# Substitutions in a minibinder against a MarR transcriptional regulator

The target is a MarR family transcriptional regulator from Bacilli, possibly a single domain of the full protein.

Target sequence: MMHQNLELLYSVNQYTQTVMNQWSASFPHRISISALLVLGELKTKGPLKQVTLANFLKVTPGAMTNIATMIVKENYAQRIYDDKDRRITRLAITEQGLELLKEARATEAKINTNLLNVLSSKEKETFLSLFHKISEQ

The site is mostly helical. It runs along the target's N-terminal helix, crosses the loop that follows, and takes in hydrophobic and polar patches from later in the chain. The binder has 70 residues and three helices.

Starting binder sequence: SSFFFFIANILLVLVLVAALVPDDPEEREAARKIIHEMLDKIFKGDDGGDDDELKKSFMDYHDDLLDRNQ

Modelled complex:
């Protein structure tokens, strides 16, 4: 017999497969999750240095350079230079990057609505209560 | 509202679920396989491998967590 915590992990894995299958079916863009996270941070914080983004993602500078090259190539972000020191470069999200994030958020909201519709209001309240209980330790 | 709500919530749930792993070595190895399978599904691979290091970071974090609980 499997331990109750391991059964919970199996259930979370099934949930993950369902969410990611719906994401792939509903979000038609070829973009990595790493790139989406970078764009989200740029939207929230404004223009940032690549070293700041690498630290945020906990990836190497080389991996961050690959992500930056792709999002600049696809016009989701652009490089900007400091007026006073041209050695300082930042990535800034573009309007196309903002539209991509808006579509990603709309897709996320649709998936959440579809999945939560199987739960009653009481079941949602119970779920939140249990999640809060775990979060408090 | 935060851009990270969807993707970060999935990744946060993975971290929290890993913390519930029991002390039994056989169950720890089963949990490792499940966590790696979830991470492989989330970071299903793209052209150029842009998610490879982020995936590796999460795999290493969870492997370290499981190994420290021995």
């Amino acid at each position: 017999m499997m331990h109750q915590n391991l059964e919970l992990l199996y259930s979370v894995n099934q949930y993950t497969q369902t969410v990611m299958n719906q994401w792939s079916a509903s979000f038609p863009h070829r973009i990595s999750i790493s790139a989406l996270l970078v764009l989200g941070e740029l939207k929230t914080k404004g223009p940032l240095k690549q070293v700041t983004l690498a630290n945020f993602l906990k990836v190497t500078p080389g991996a961050m350079t690959n992500i930056a090259t792709m999002i600049v190539k696809e016009n989701y972000a652009q490089r900007i230079y400091d007026d006073k020191d041209r050695r300082i470069t930042r990535l800034a999200i573009t309007e196309q990057g903002l539209e991509l994030l808006k579509e990603a958020r709309a897709t996320e909201a649709k998936i959440n609505t579809n999945l939560l519709n199987v739960l009653s209001s009481k079941e949602k309240e119970t779920f939140l209560s249990l999640f809060h209980k775990i979060s408090e330790q | 509202s935060s851009f990270f709500f969807f993707i970060a919530n999935i990744l946060l749930v993975l971290v929290l679920v890993a913390a519930l792993v029991p002390d039994d070595p056989e169950e720890r190895e089963a949990a490792r396989k499940i966590i790696h399978e979830m991470l492989d599904k989330i970071f299903k691979g793209d052209d150029g491998g842009d998610d490879d290091e982020l995936k590796k970071s999460f795999m290493d974090y969870h492997d370290d967590l499981l190994d420290r609980n021995q």

All structures and binding outcomes here are computed predictions, not measurements. Each candidate is made from the running best, initially the starting binder, and every substitution is in the binder.

## 1. Leu20Gly + Val21Gly + Glu27Arg

In the loop after binder helix 1, Leu20 rests against target Asn5 and Val21 has no steady partner. Glu27, in helix 2, meets target His3 and Leu6. The predicted verdict is destabilizing for binding. No reliable pose emerges. Two glycines may loosen the loop, but their effect cannot be separated from the charge reversal.

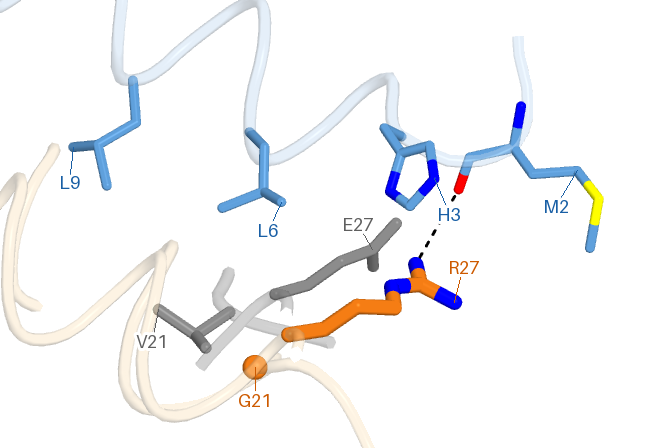
Glu27Arg and Val21Gly near target Met2, His3, Leu6 and Leu9, with old side chains gray, new ones orange and target residues blue. Each close-up shows one of several predicted models, with close polar atoms joined by dashes; a bond that most other predictions lack is treated as absent in the text.

## 2. Leu20Phe + Glu37Thr + Asp51Ala

Leu20 touches target Asn5, and Glu37 in helix 2 hydrogen-bonds to target Asn13. Asp51, in helix 3, bonds to target Ser34 and the backbone of Ile33 and Ser34. The predicted outcome against the running best is a large loss. The binder cannot be placed with confidence. Removing two hydrogen-bonding carboxylates is a plausible cause, though no substitution is isolated.

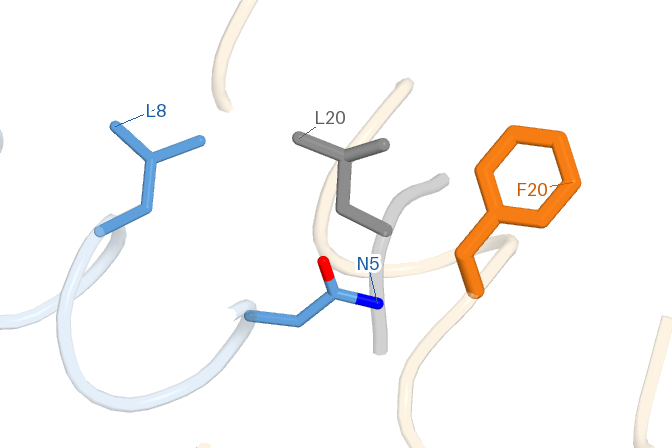
Leu20Phe beside target Asn5 and Leu8.

## 3. Val15Arg

Val15, in helix 1, makes no steady contact with the target. The variant is likely to bind about as well as the running best, which stays in place. Arginine finds no partner either, and contacts gained and lost elsewhere may offset each other.

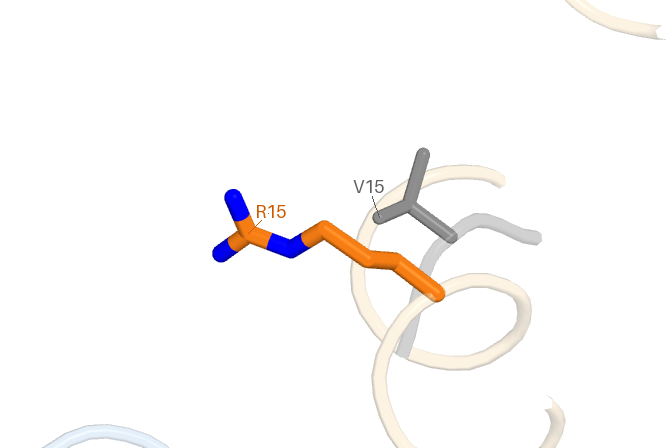
Val15Arg, with no target residue close enough to draw.

## 4. Pro22Phe

Pro22 sits in the loop between helices 1 and 2, without a steady target contact. With phenylalanine there, the target is predicted to find the binder a tighter partner, and this candidate becomes the running best. The ring lies against target Asn5, Leu6 and Leu9, while the backbone of binder Val21 gains a hydrogen bond to that asparagine. Covering the two leucines probably supplies hydrophobic burial that proline did not.

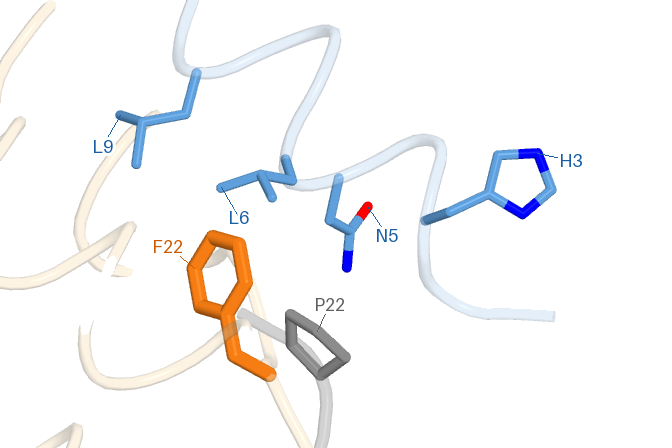
Pro22Phe among target His3, Asn5, Leu6 and Leu9.

## 5. Asn9Leu + Asp47Val + Asp50Gln

All three original residues only graze the target: Asn9 (helix 1) at target Asn112, Asp47 (the loop after helix 2) at target Arg30, and Asp50 (helix 3) around target Ser32, Ile67 and Met70. The computed verdict is stabilizing for binding, and all three substitutions join Pro22Phe in the running best.

Leu9 now packs against target Tyr15, and Val47 against target Arg30 and Ile31. Gln50 reaches target Ile67 and Met70, hydrogen-bonds to target Ser32 and adds a backbone hydrogen bond with target Ser34. Turning marginal polar contacts into close ones probably helps, but the credit belongs to the set.

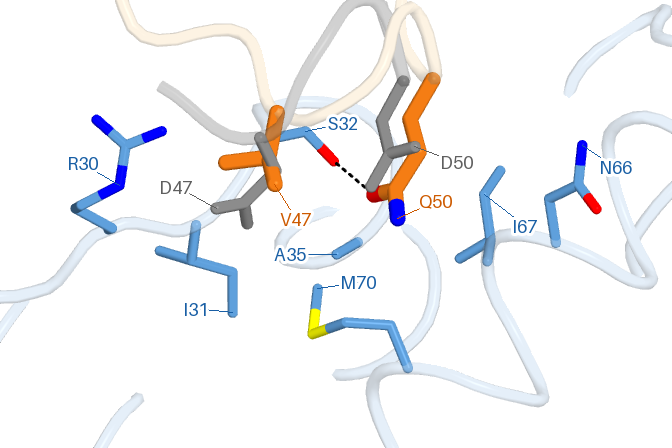
Asp50Gln and Asp47Val with target Arg30, Ile31, Ser32, Ile67 and Met70.

## 6. Leu16Val + Lys41Asn + Val47Leu

Leu16 (helix 1) contacts target Leu9 and Val12, Lys41 (helix 2) hydrogen-bonds to target Asn13 and Gln17, and Val47 meets target Arg30 and Ile31. The modelled outcome is a wash, so the running best stands. Leu47 keeps the same partners, while the shorter Val16 and Asn41 hardly reach the target. New packing elsewhere, on target Tyr15, Val19 and Met20, may compensate.

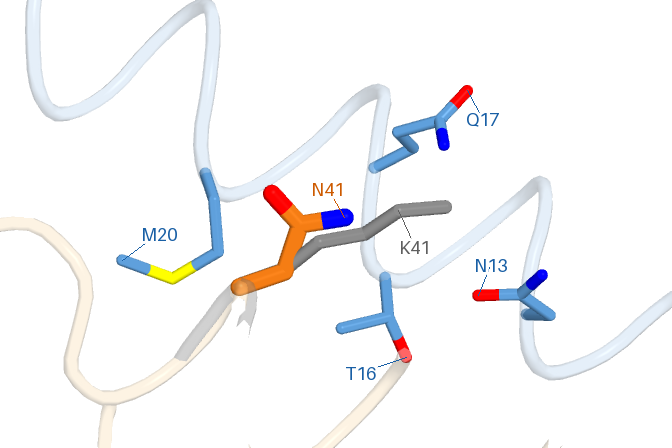
Lys41Asn facing target Asn13, Thr16, Gln17 and Met20.

## 7. Ile34Leu

Ile34, in helix 2, lies against target Leu9, Tyr10 and Asn13. The variant is expected to bind about as well as the running best and is not carried forward. Leucine touches the same residues, suggesting that this patch accepts either branching pattern.

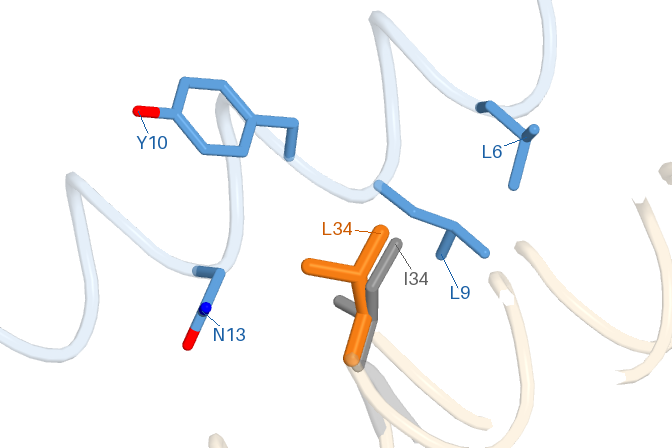
Ile34Leu with target Leu6, Leu9, Tyr10 and Asn13.

## 8. Glu27Leu

Glu27, near the start of helix 2, contacts target Met2 and Leu6 in the running best. Leucine here is predicted to make the binder a much looser partner. It retains only target Met2, and binder Leu16, Leu20 and Val21 each lose a contact. The polar glutamate may help position this end of the binder in a way leucine cannot.

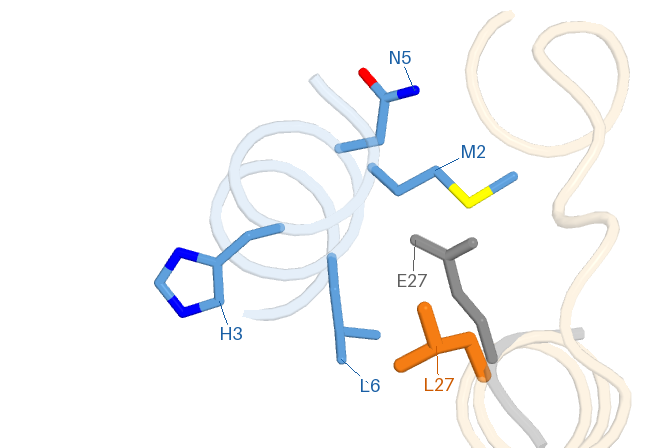
Glu27Leu near target Met2, His3, Asn5 and Leu6.

## 9. Leu16Arg + Leu20Phe + Leu54Pro

Leu16 covers target Leu9 and Val12, Leu20 meets target Asn5 and Leu8, and Leu54 in helix 3 skims the patch around target Leu37 and Val59. The predicted verdict is strongly destabilizing for binding. The pose shifts, leaving Arg16 on target Gln137, Phe20 on target Asn5 and Pro54 on target Val59. A charge at a hydrophobic contact and a proline in a helix are both plausible liabilities.

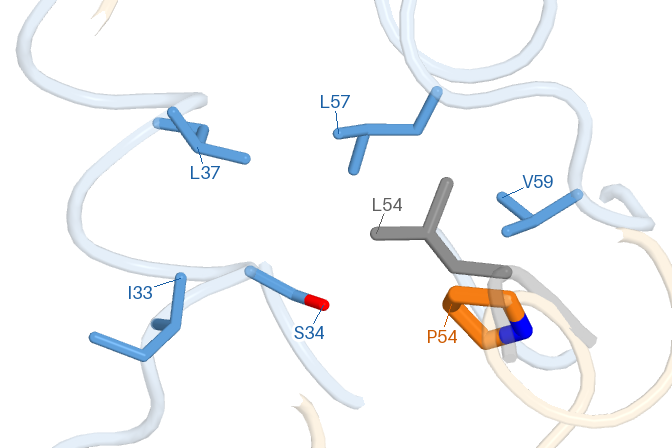
Leu54Pro with target Ile33, Ser34, Leu37, Leu57 and Val59.

## 10. Val15Arg

This substitution returns on the updated running best, where Val15 still lacks a steady target partner. The computed binding outcome is a loss. Arginine again makes no lasting contact, and binder Leu20 leaves target Leu8. The contacts do not clearly explain the difference from candidate 3.

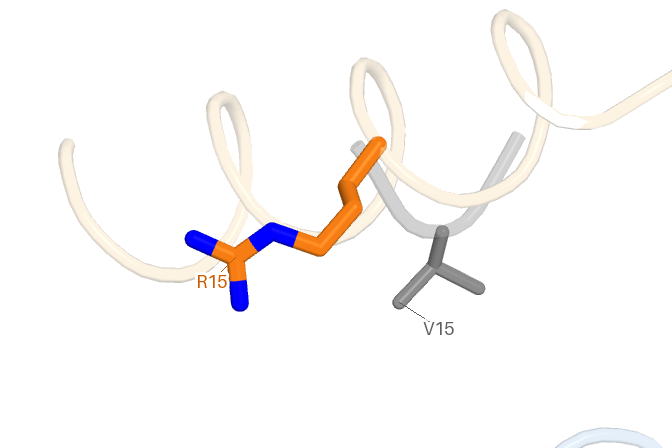
Val15Arg, with no target residue within drawing range.

## 11. Phe6Pro

Phe6, in helix 1, nestles against target Met20, Trp23 and Ile33. The variant is predicted to bind less avidly than the running best. Proline touches target Trp23 and Glu108, while binder Phe5, Leu9 and Leu16 lose contacts. It probably both underfills the hydrophobic patch and disturbs the helix.

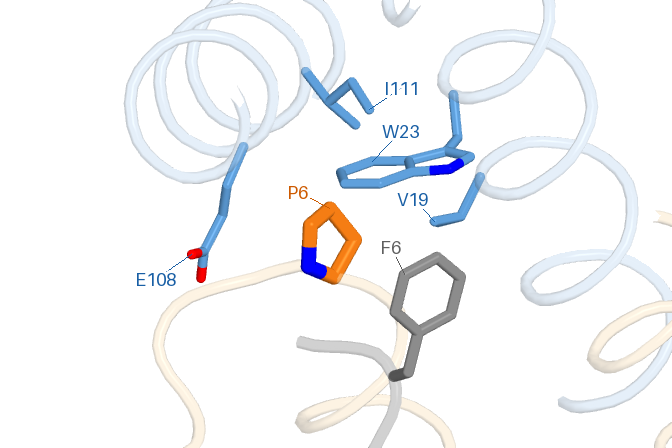
Phe6Pro, with the old binder laid onto the new pose, near target Val19, Trp23, Glu108 and Ile111.

## 12. Phe3Val + Leu20Met + Glu53Pro

Phe3, ahead of helix 1, contacts target Leu36, Leu101 and Ala104, and Leu20 meets target Asn5 and Leu8. Glu53, in helix 3, lies along target Val59 and Ala63 and hydrogen-bonds to target Thr60. With these substitutions, the target is expected to find the binder a far looser partner. In a shifted pose, Val3 makes only glancing contact, Met20 keeps only target Asn5, and Pro53 loses the bonds to target Thr60. Lost packing and lost hydrogen bonds may both contribute.

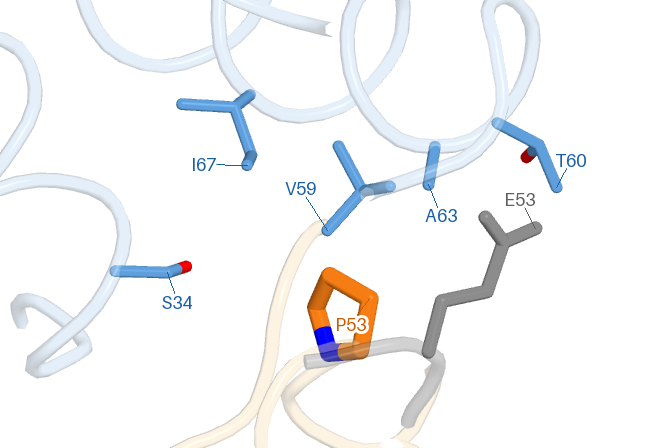
Glu53Pro with target Ser34, Val59, Thr60, Ala63 and Ile67.

## 13. Asp24Tyr

Asp24, in the loop before helix 2, just brushes target Met2. The modelled verdict is destabilizing for binding. Tyrosine finds no steady partner, and binder Phe22 loses target Leu9. Aspartate may therefore matter indirectly, by shaping the loop that presents Phe22.

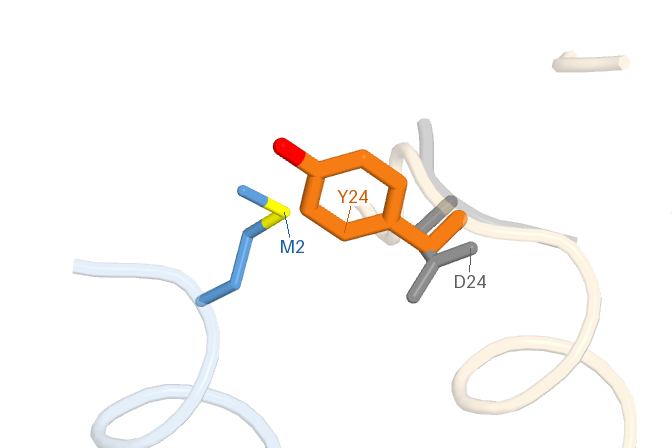
Asp24Tyr near target Met2.

## 14. Gln50His

Gln50 forms hydrogen bonds with target Ser32 and Ser34 and leans on target Ile67 and Met70. Relative to the running best, the predicted outcome is a loss. Histidine contacts target Asn66, Ile67 and Met70 but makes neither bond. Its rigid ring probably cannot reproduce the geometry of the flexible glutamine.

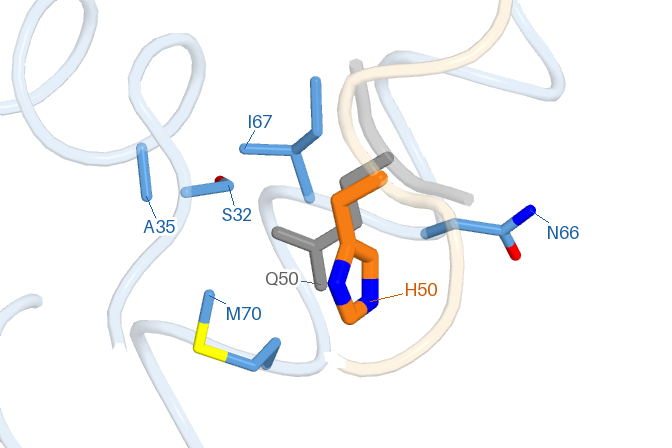
Gln50His among target Ser32, Ala35, Asn66, Ile67 and Met70.

## 15. Leu20Tyr

Loop residue Leu20 sits against target Asn5 and Leu8. The variant is expected to bind less avidly than the running best. Tyrosine only grazes target Asn5, and binder Phe5 and Phe6 lose contacts too. The larger, more polar ring seems to fit this spot less well than leucine.

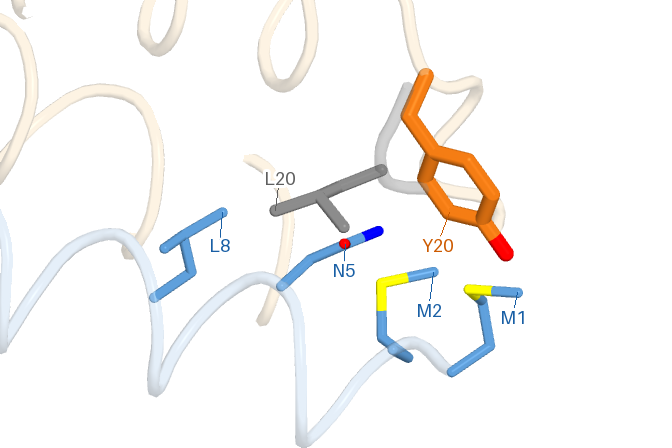
Leu20Tyr beside target Met1, Met2, Asn5 and Leu8.

## 16. Glu27Gly

Glu27 rests on target Met2 and Leu6. With glycine in its place, the binder is predicted to be a looser partner. Gly27 scarcely reaches target Leu6, and binder Leu20 and Phe22 lose target Leu8 and Leu9, respectively. As with leucine here, neighboring contacts suffer, suggesting that glutamate supports the local structure.

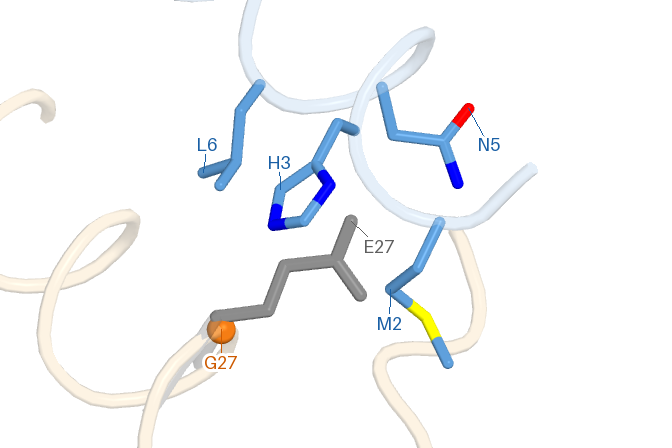
Glu27Gly near target Met2, His3, Asn5 and Leu6.

## 17. Met38Leu

Met38, in helix 2, contacts target Val12 and Asn13. The computed verdict is destabilizing for binding. Leucine keeps both and adds target Thr16, but binder Glu37 loses its hydrogen bond to target Asn13 and binder Ile34 leaves target Tyr10. A branched side chain may alter how the helices meet.

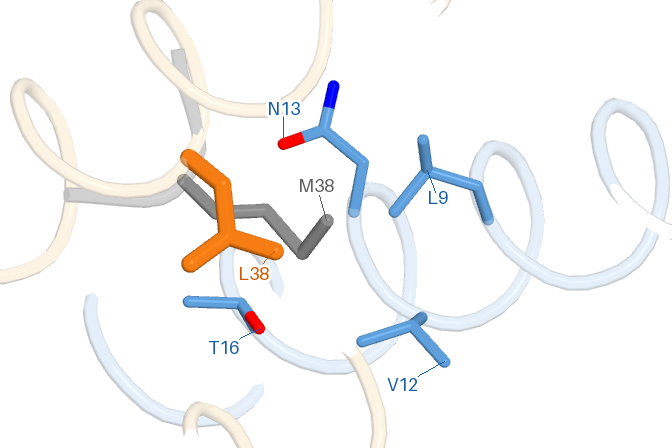
Met38Leu with target Leu9, Val12, Asn13 and Thr16.

## 18. Phe43Trp

Phe43, at the end of helix 2, packs against target Ile33. The predicted binding outcome is a large loss. Tryptophan keeps that contact, but binder Gln50 loses its backbone hydrogen bond with target Ser34. The bigger ring may crowd the region, although the contacts hardly explain so large an effect.

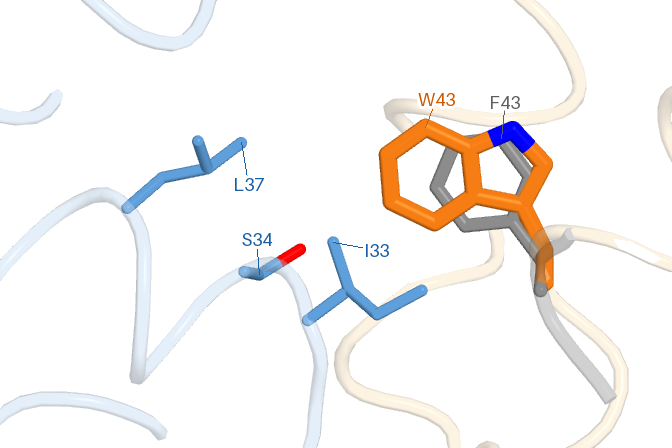
Phe43Trp beside target Ile33, Ser34 and Leu37.

## 19. Phe5Tyr + Glu27Gln + Asp51Tyr

Phe5, in helix 1, touches target Val19, Trp23 and Glu108. Glu27 meets target Met2 and Leu6, and Asp51 hydrogen-bonds to target Ile33 and Ser34. The variant is predicted to bind far less avidly than the running best. There is no dependable pose to inspect. Tyrosine probably cannot mimic a compact carboxylate bonding to the target's backbone, but the other substitutions may share the blame.

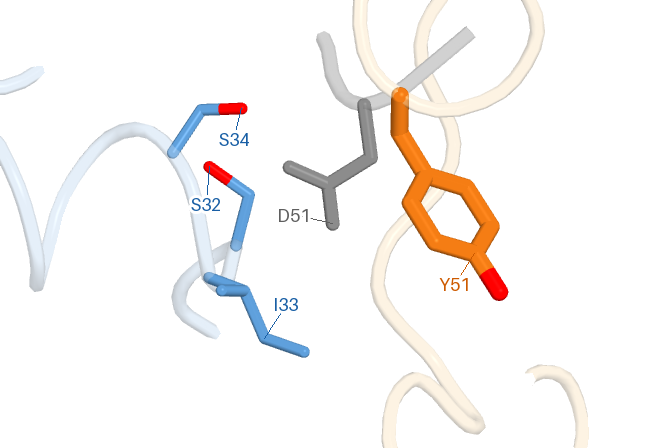
Asp51Tyr, with the variant laid onto the earlier design's pose, near target Ser32, Ile33 and Ser34.

## The overall best design

Candidate 5 is the overall best, carrying Asn9Leu + Pro22Phe + Asp47Val + Asp50Gln. It is predicted to bind far better than the starting binder, and its interface is modelled with confidence.

Final binder sequence: SSFFFFIALILLVLVLVAALVFDDPEEREAARKIIHEMLDKIFKGDVGGQDDELKKSFMDYHDDLLDRNQ

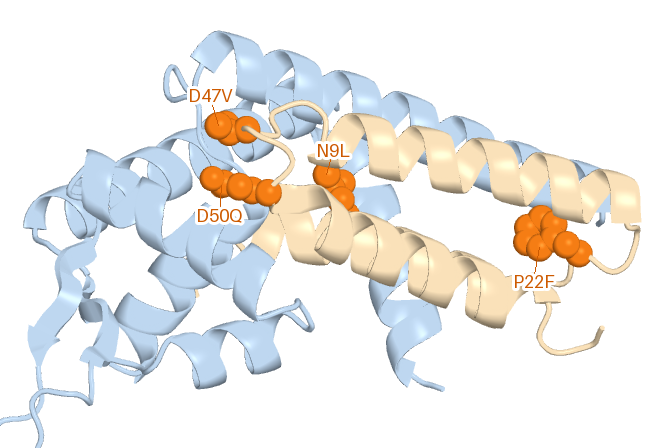
The final complex, with the target pale blue, the binder pale orange and side chains that differ from the start as orange spheres.

## What this target wants from a binder

The predictions favor hydrophobic cover along the target's N-terminal helix. Binder Phe22 and Leu20 cover the leucines at one end, Ile34 and Met38 sit in the middle, and Phe5 and Phe6 meet target Trp23 at the other end. Phenylalanine at position 22 is the only gain traced to a single substitution. Shape matters too: position 34 accepts leucine, but the predictions prefer leucine to tyrosine at 20, methionine to leucine at 38, and phenylalanine to tryptophan at 43.

Around target Ser32 to Ser34 and Thr60, they favor hydrogen-bonding side chains, namely binder Gln50, Asp51 and Glu53. The evidence for the last two comes only from combined substitutions. The favored design also has leucine at binder position 9 against target Tyr15, and an aliphatic residue at 47 against target Arg30 and Ile31.

The predictions disfavor replacing binder Asp24 with tyrosine or Glu27 with leucine or glycine, despite their modest contacts. Every candidate that puts proline into a helix fares worse, and arginine at position 15, with no target partner, brings no predicted benefit.